Student: The target is ribosome-binding factor A from Prochlorococcus marinus. Its sequence is: MPNNFRLAKVSSLLKKEITLILQNDLENDLIRDYFVNISKIDLSGDLQHCKIYITSTAKETVRKEIVANLNTAKSFIRNNLGKRIEMRRVPEIIFKEDIVLDKGLSVLKLLDELKNKHQDKNYEDKDANS

The starting binder is a nanobody, numbered sequentially along its chain: EVQLVESGGRLVRTGGSLRLSCAASGSTDDINIMGWFRQAPGKEREVVALIIVNRGKTWHADFVKGRFTISRDNAKNTVYLQMNSLKPEDTAVYYCAAQDIMTSAWYWGQGTQVTVSS

In silico complex, binder last:
Amino acid sequence: MPNNFRLAKVSSLLKKEITLILQNDLENDLIRDYFVNISKIDLSGDLQHCKIYITSTAKETVRKEIVANLNTAKSFIRNNLGKRIEMRRVPEIIFKEDIVLDKGLSVLKLLDELKNKHQDKNYEDKDANS
Amino acid sequence: EVQLVESGGRLVRTGGSLRLSCAASGSTDDINIMGWFRQAPGKEREVVALIIVNRGKTWHADFVKGRFTISRDNAKNTVYLQMNSLKPEDTAVYYCAAQDIMTSAWYWGQGTQVTVSS
């Protein structure tokens, strides 16, 4: 049974729909002012628990506050998610800071990846001749 | 999957205006966010402005607020950066970027040089 394929499809759907809820339905100045976005989702194999990793334009000192605010709104977000997807049961959700890279918005992670490509140091170094 | 082509970078005088364009092509149906970044010599690349493609909501960095405006052509996958009241500090290579909502992957253009003199 291709559980990994099913998890990937459901995870991508959840990422999209939760992103839209954050963008359209959540009235929170901290979320609005710092352009909050989802970098990844970790969905359990039974589809009942979903960890949502968050990036933003905020500096590290504010990122924990953003995550705390999102977690206080879990019920609202789950209710809206239930209206958007056709699942028998909407997973429990928890928001987490994207600690692995310890950067703000996922754009900052992309900047780091571009810097690493420059370490290739061939003819393409300066323009990341990708 | 997504290709981005910037245009419009050139030399302008302090106080002048300039409009950058970025056309997206390829698999554009799932583009979530588009935006502009810049990198000045000897500095790290920094985010200038972002737009949520489907809703038109924008964000601008404080150092450009009131002077630069990101916008999108509703009929096209094209975003613009209107740059007014330009300062020598705005001299940089400006990059267009786009994010896929399904994968969170970012795509980048090649960059366009903006130089502000005097």

Where does it sit?

Tutor: Its loops cover the target's helix from S12 to N24 and the stretch from F35 to S39, with further contacts around target V107 to L114. All structures and binding changes here come from computational prediction, not measurement.

Student: The starting design is our template. Its CDR2 residue W59 rests against target F35 and T57. Does W59→N improve binding?

Tutor: No, the prediction is a regression. The variant cannot be placed reliably, but a small polar side chain may give up useful aromatic packing.

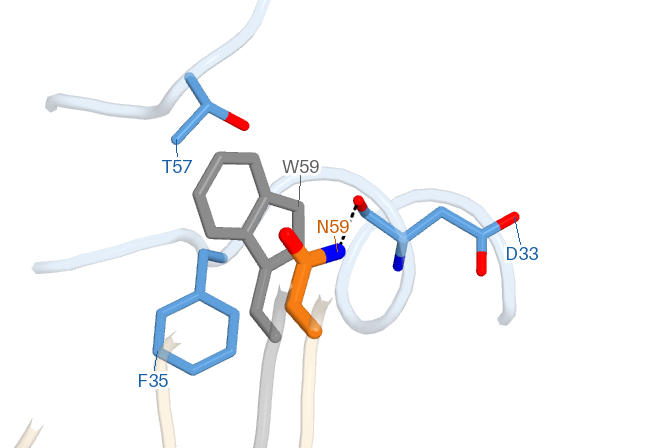
W59→N, with the old side chain gray, the new one orange, and target D33, F35 and T57 blue. Throughout, dashed lines are the polar contacts of just the one model drawn; the description keeps to bonds found in a majority of the models.

Student: In CDR3, W106 touches target L110. After W106→I, how well does the nanobody bind?

Tutor: Less well than before, by prediction. Its position is uncertain; perhaps branched isoleucine cannot cover the surface that tryptophan does.

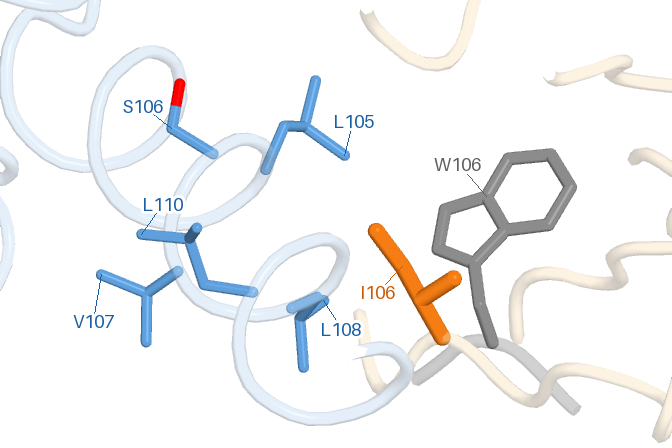
W106→I near target L105, V107 and L110.

Student: Binder I52 lies against target Q23 and F35, and binder M102 against target S12 and K16. What do I52→H and M102→E together do to affinity?

Tutor: They lower predicted affinity. No dependable arrangement emerges. Both make hydrophobic contact residues more polar, which may be costly, but neither can be blamed individually.

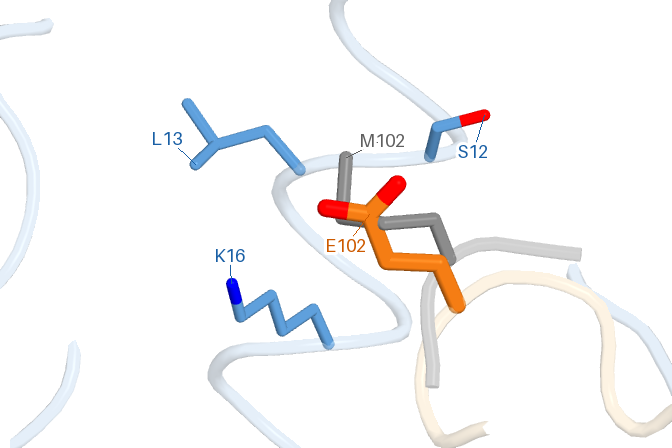
M102→E beside target S12, L13 and K16.

Student: If W106→M were built, again changing the contact with target L110, would it beat the template?

Tutor: Probably not; it is predicted to fall short. Its contacts are unclear, but with isoleucine also losing, hydrophobicity alone seems insufficient here.

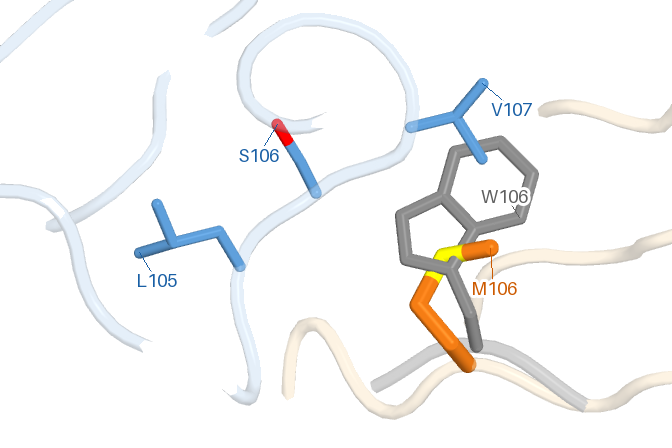
W106→M near target L105, S106 and V107, with the old binder overlaid on the new pose.

Student: Binder Q99 hydrogen-bonds to target N37, while W106 meets target L110. A colleague asks how Q99→Y with W106→Y compares with the template. Your opinion?

Tutor: It is expected to bind more poorly. There is no trustworthy pose to explain why. Tyrosine might crowd position 99 or replace tryptophan inadequately, and the pair cannot separate those possibilities.

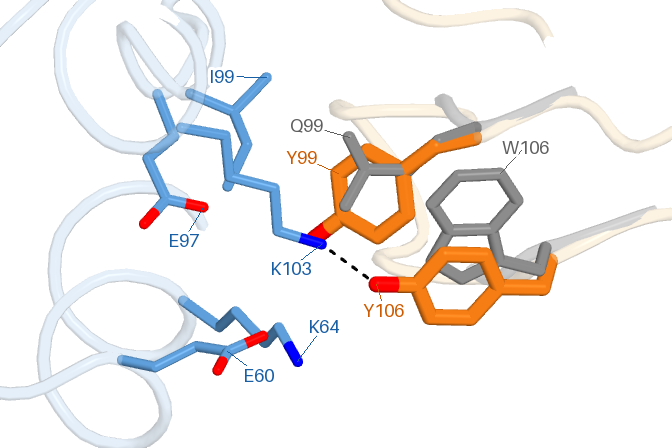
Q99→Y and W106→Y with target E60, K64, E97, I99 and K103, the old binder overlaid on the new pose.

Student: Back to W59, against target F35 and T57. Is W59→H an improvement?

Tutor: No, modelled binding is neither better nor worse, so the template stays. Histidine keeps both contacts, and the binder shifts to bring its E44 against target V107. A flat ring may preserve packing better than asparagine does.

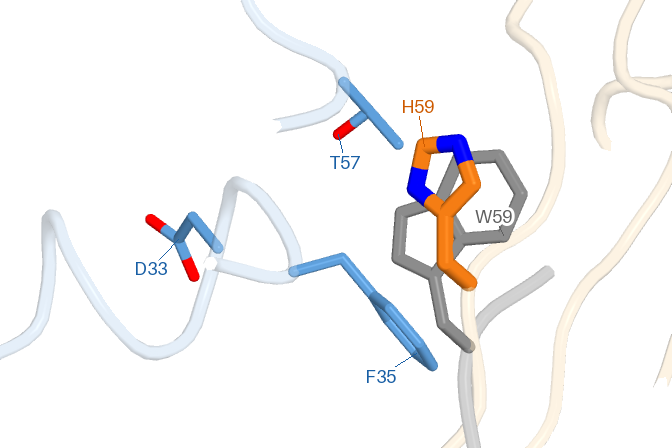
W59→H beside target D33, F35 and T57.

Student: How well does it bind after Q99→E, at the CDR3 residue that hydrogen-bonds to target N37?

Tutor: Far better in the prediction, and this becomes the template. Glutamate keeps that bond and adds a salt bridge to target K15. As the pose shifts, binder I101's backbone also bonds to K15, and binder K57 to target Y34's backbone. The likely reason is a complementary charge added with almost no change in shape.

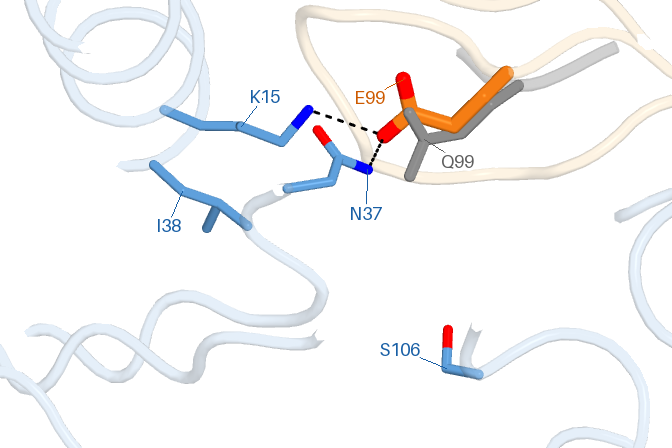
Q99→E beside target K15, N37 and I38.

Student: Binder K57 now bonds to the backbones of target I31, R32 and Y34, and binder S104 to target K15 and the I38 backbone. What do K57→R and S104→G do to affinity?

Tutor: They raise predicted affinity, and both join the template. Arginine lies against target R32, while glycine only grazes target K15 and S39. The binder moves, its E44 forming a salt bridge with target K109 and its R55 meeting target N24. That resettling may outweigh the lost hydrogen bonds, though neither mutation can be credited alone.

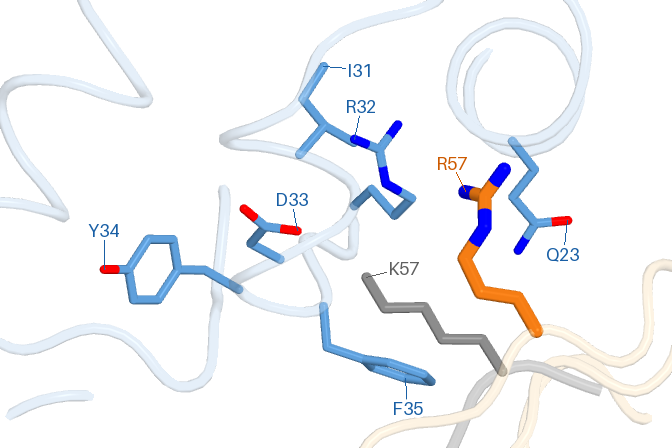
K57→R beside target I31, R32 and Y34.

Student: In CDR1, N32 hydrogen-bonds to target Q23 and N37. Would N32→L beat the template?

Tutor: Probably not; it is predicted to fall far short. No reliable placement remains. Leucine is similar in size but its side chain cannot hydrogen-bond, suggesting that these polar links matter.

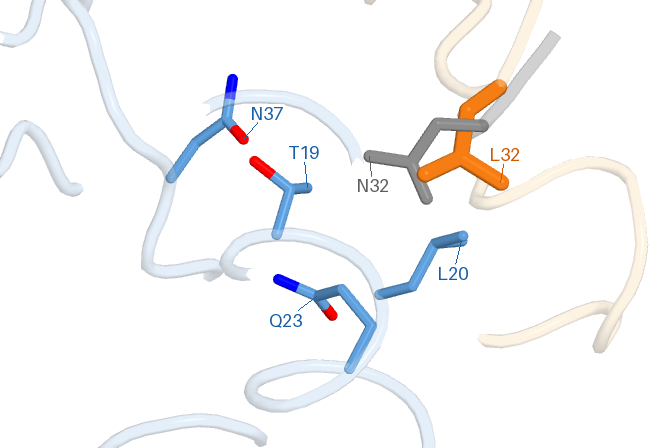
N32→L among target T19, L20, Q23 and N37.

Student: Binder R55 touches target Q23 and N24, bonding to the Q23 backbone. W59 touches target F35 and T57, bonding to the latter. My colleague wonders whether R55→N with W59→N binds more or less strongly. What do you think?

Tutor: Computed binding is comparable, so the template stands. N55 keeps the backbone bond, and N59 touches only F35. In a shifted pose, binder E44 leaves target K109, while binder E1 reaches target K117 and H118. Asparagine at 59 hurt earlier, so the newer template or the accompanying mutation may cushion it.

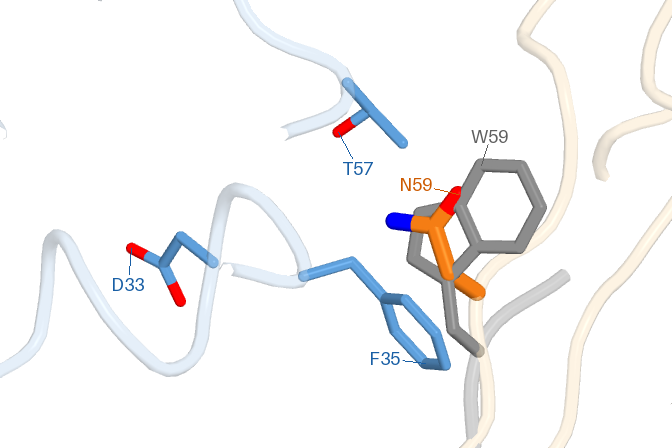
W59→N beside target D33, F35 and T57.

Student: Binder E99 pairs with target K15 and bonds to target N37. Does E99→Q improve binding?

Tutor: No, it is a large predicted regression. The binder no longer has a dependable pose. Glutamine can hydrogen-bond but lacks the charge, which supports the salt bridge as the source of the earlier gain.

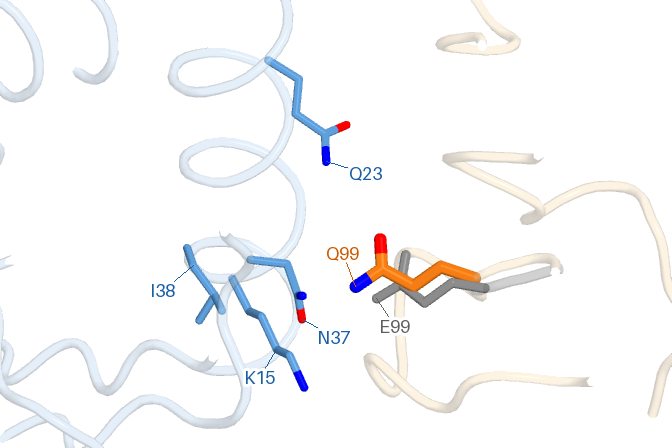
E99→Q near target K15, Q23, N37 and I38.

Student: I52 sits against target Q23 and F35. After I52→Y, how well does it bind?

Tutor: It is expected to bind about as well as before, so isoleucine stays. Tyrosine retains both contacts and bonds to target V36's backbone. The binder shifts, gaining framework contacts with target D102 and L105 but losing the bridge to target K109. There seems to be room for a ring, with gains and losses cancelling.

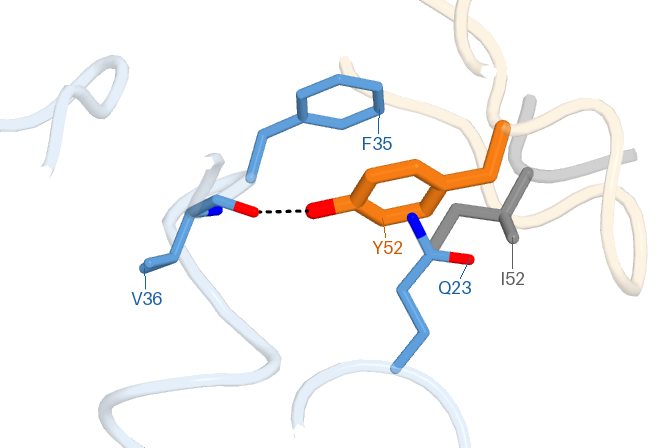
I52→Y beside target Q23, F35 and V36.

Student: M102 touches target S12 and K16, and its backbone bonds to S12. What does M102→T do to affinity?

Tutor: It leaves predicted affinity about unchanged, and is not kept. Threonine preserves the backbone bond and the K16 contact. Among other changes, binder D30 pairs with target K16 and binder E44 loses target K109. Methionine's length appears dispensable.

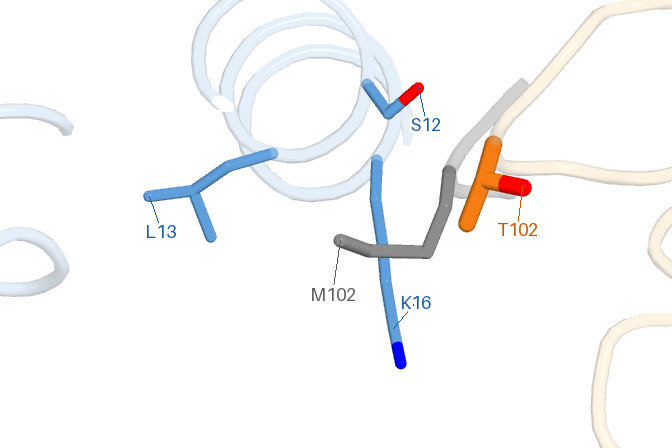
M102→T beside target S12, L13 and K16.

Student: Binder N54 just brushes target L20, Q23 and N24. If built, would N54→G beat the template?

Tutor: Probably not; they are predicted to be even, and asparagine stays. Glycine makes no consistent contact, and the bridge to target K109 disappears. Presumably this side chain contributes little in this template.

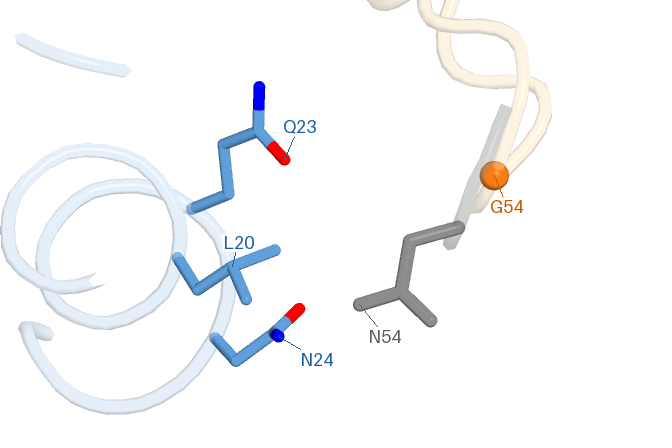
N54→G near target L20, Q23 and N24.

Student: My colleague also asks about R55→N alone, replacing the arginine that touches target Q23 and N24 and bonds to the Q23 backbone. How does it compare?

Tutor: It is predicted to bind slightly more strongly, and becomes the template. Asparagine keeps the backbone bond and adds one to target N24, although the shifted binder loses its bridge to target K109. A short amide may suit this polar patch better.

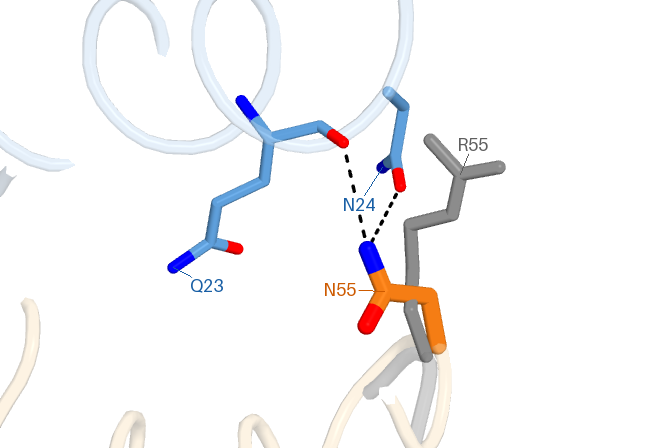
R55→N beside target Q23 and N24.

Student: Which design is best overall?

Tutor: The one carrying R55→N, K57→R, Q99→E and S104→G. It has a confidently modelled interface and is predicted to bind far better than the start: EVQLVESGGRLVRTGGSLRLSCAASGSTDDINIMGWFRQAPGKEREVVALIIVNNGRTWHADFVKGRFTISRDNAKNTVYLQMNSLKPEDTAVYYCAAEDIMTGAWYWGQGTQVTVSS

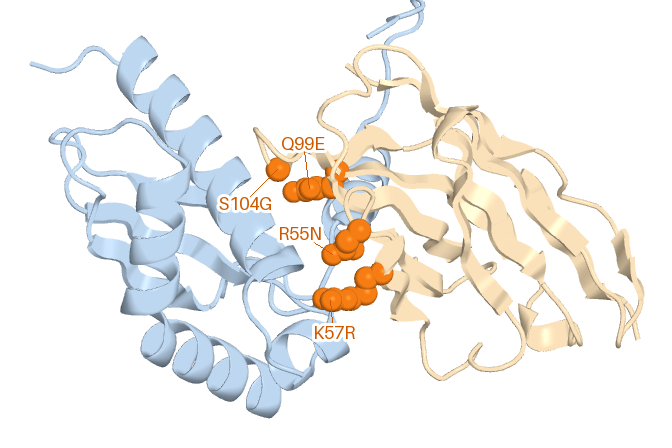
The final complex, with the target pale blue, the binder pale orange and the mutated side chains as orange spheres.

Student: So what does this target want from a binder?

Tutor: The predictions most clearly favor glutamate at binder position 99, facing target K15 and N37, and a hydrogen-bonding asparagine at 32, linking target Q23 and N37. Around these, binder I33, L50, I52 and W59 cluster on target F35, while binder I101 covers target K16, T19 and L20.

A ring looks safest at binder 59, position 52 accepts isoleucine or tyrosine, and 102 accepts methionine or threonine. Arginine at 57 and glycine at 104 are favored as a pair, and asparagine at 55 adds a little.

The predictions argue against neutralizing binder 99, putting leucine at 32, or combining histidine at 52 with glutamate at 102. They also favor keeping binder W106, though that evidence comes only from the starting template. Contacts with the target's C-terminal region, such as the bridge to K109, come and go without tracking the outcome, so they look like a poor foundation for a design.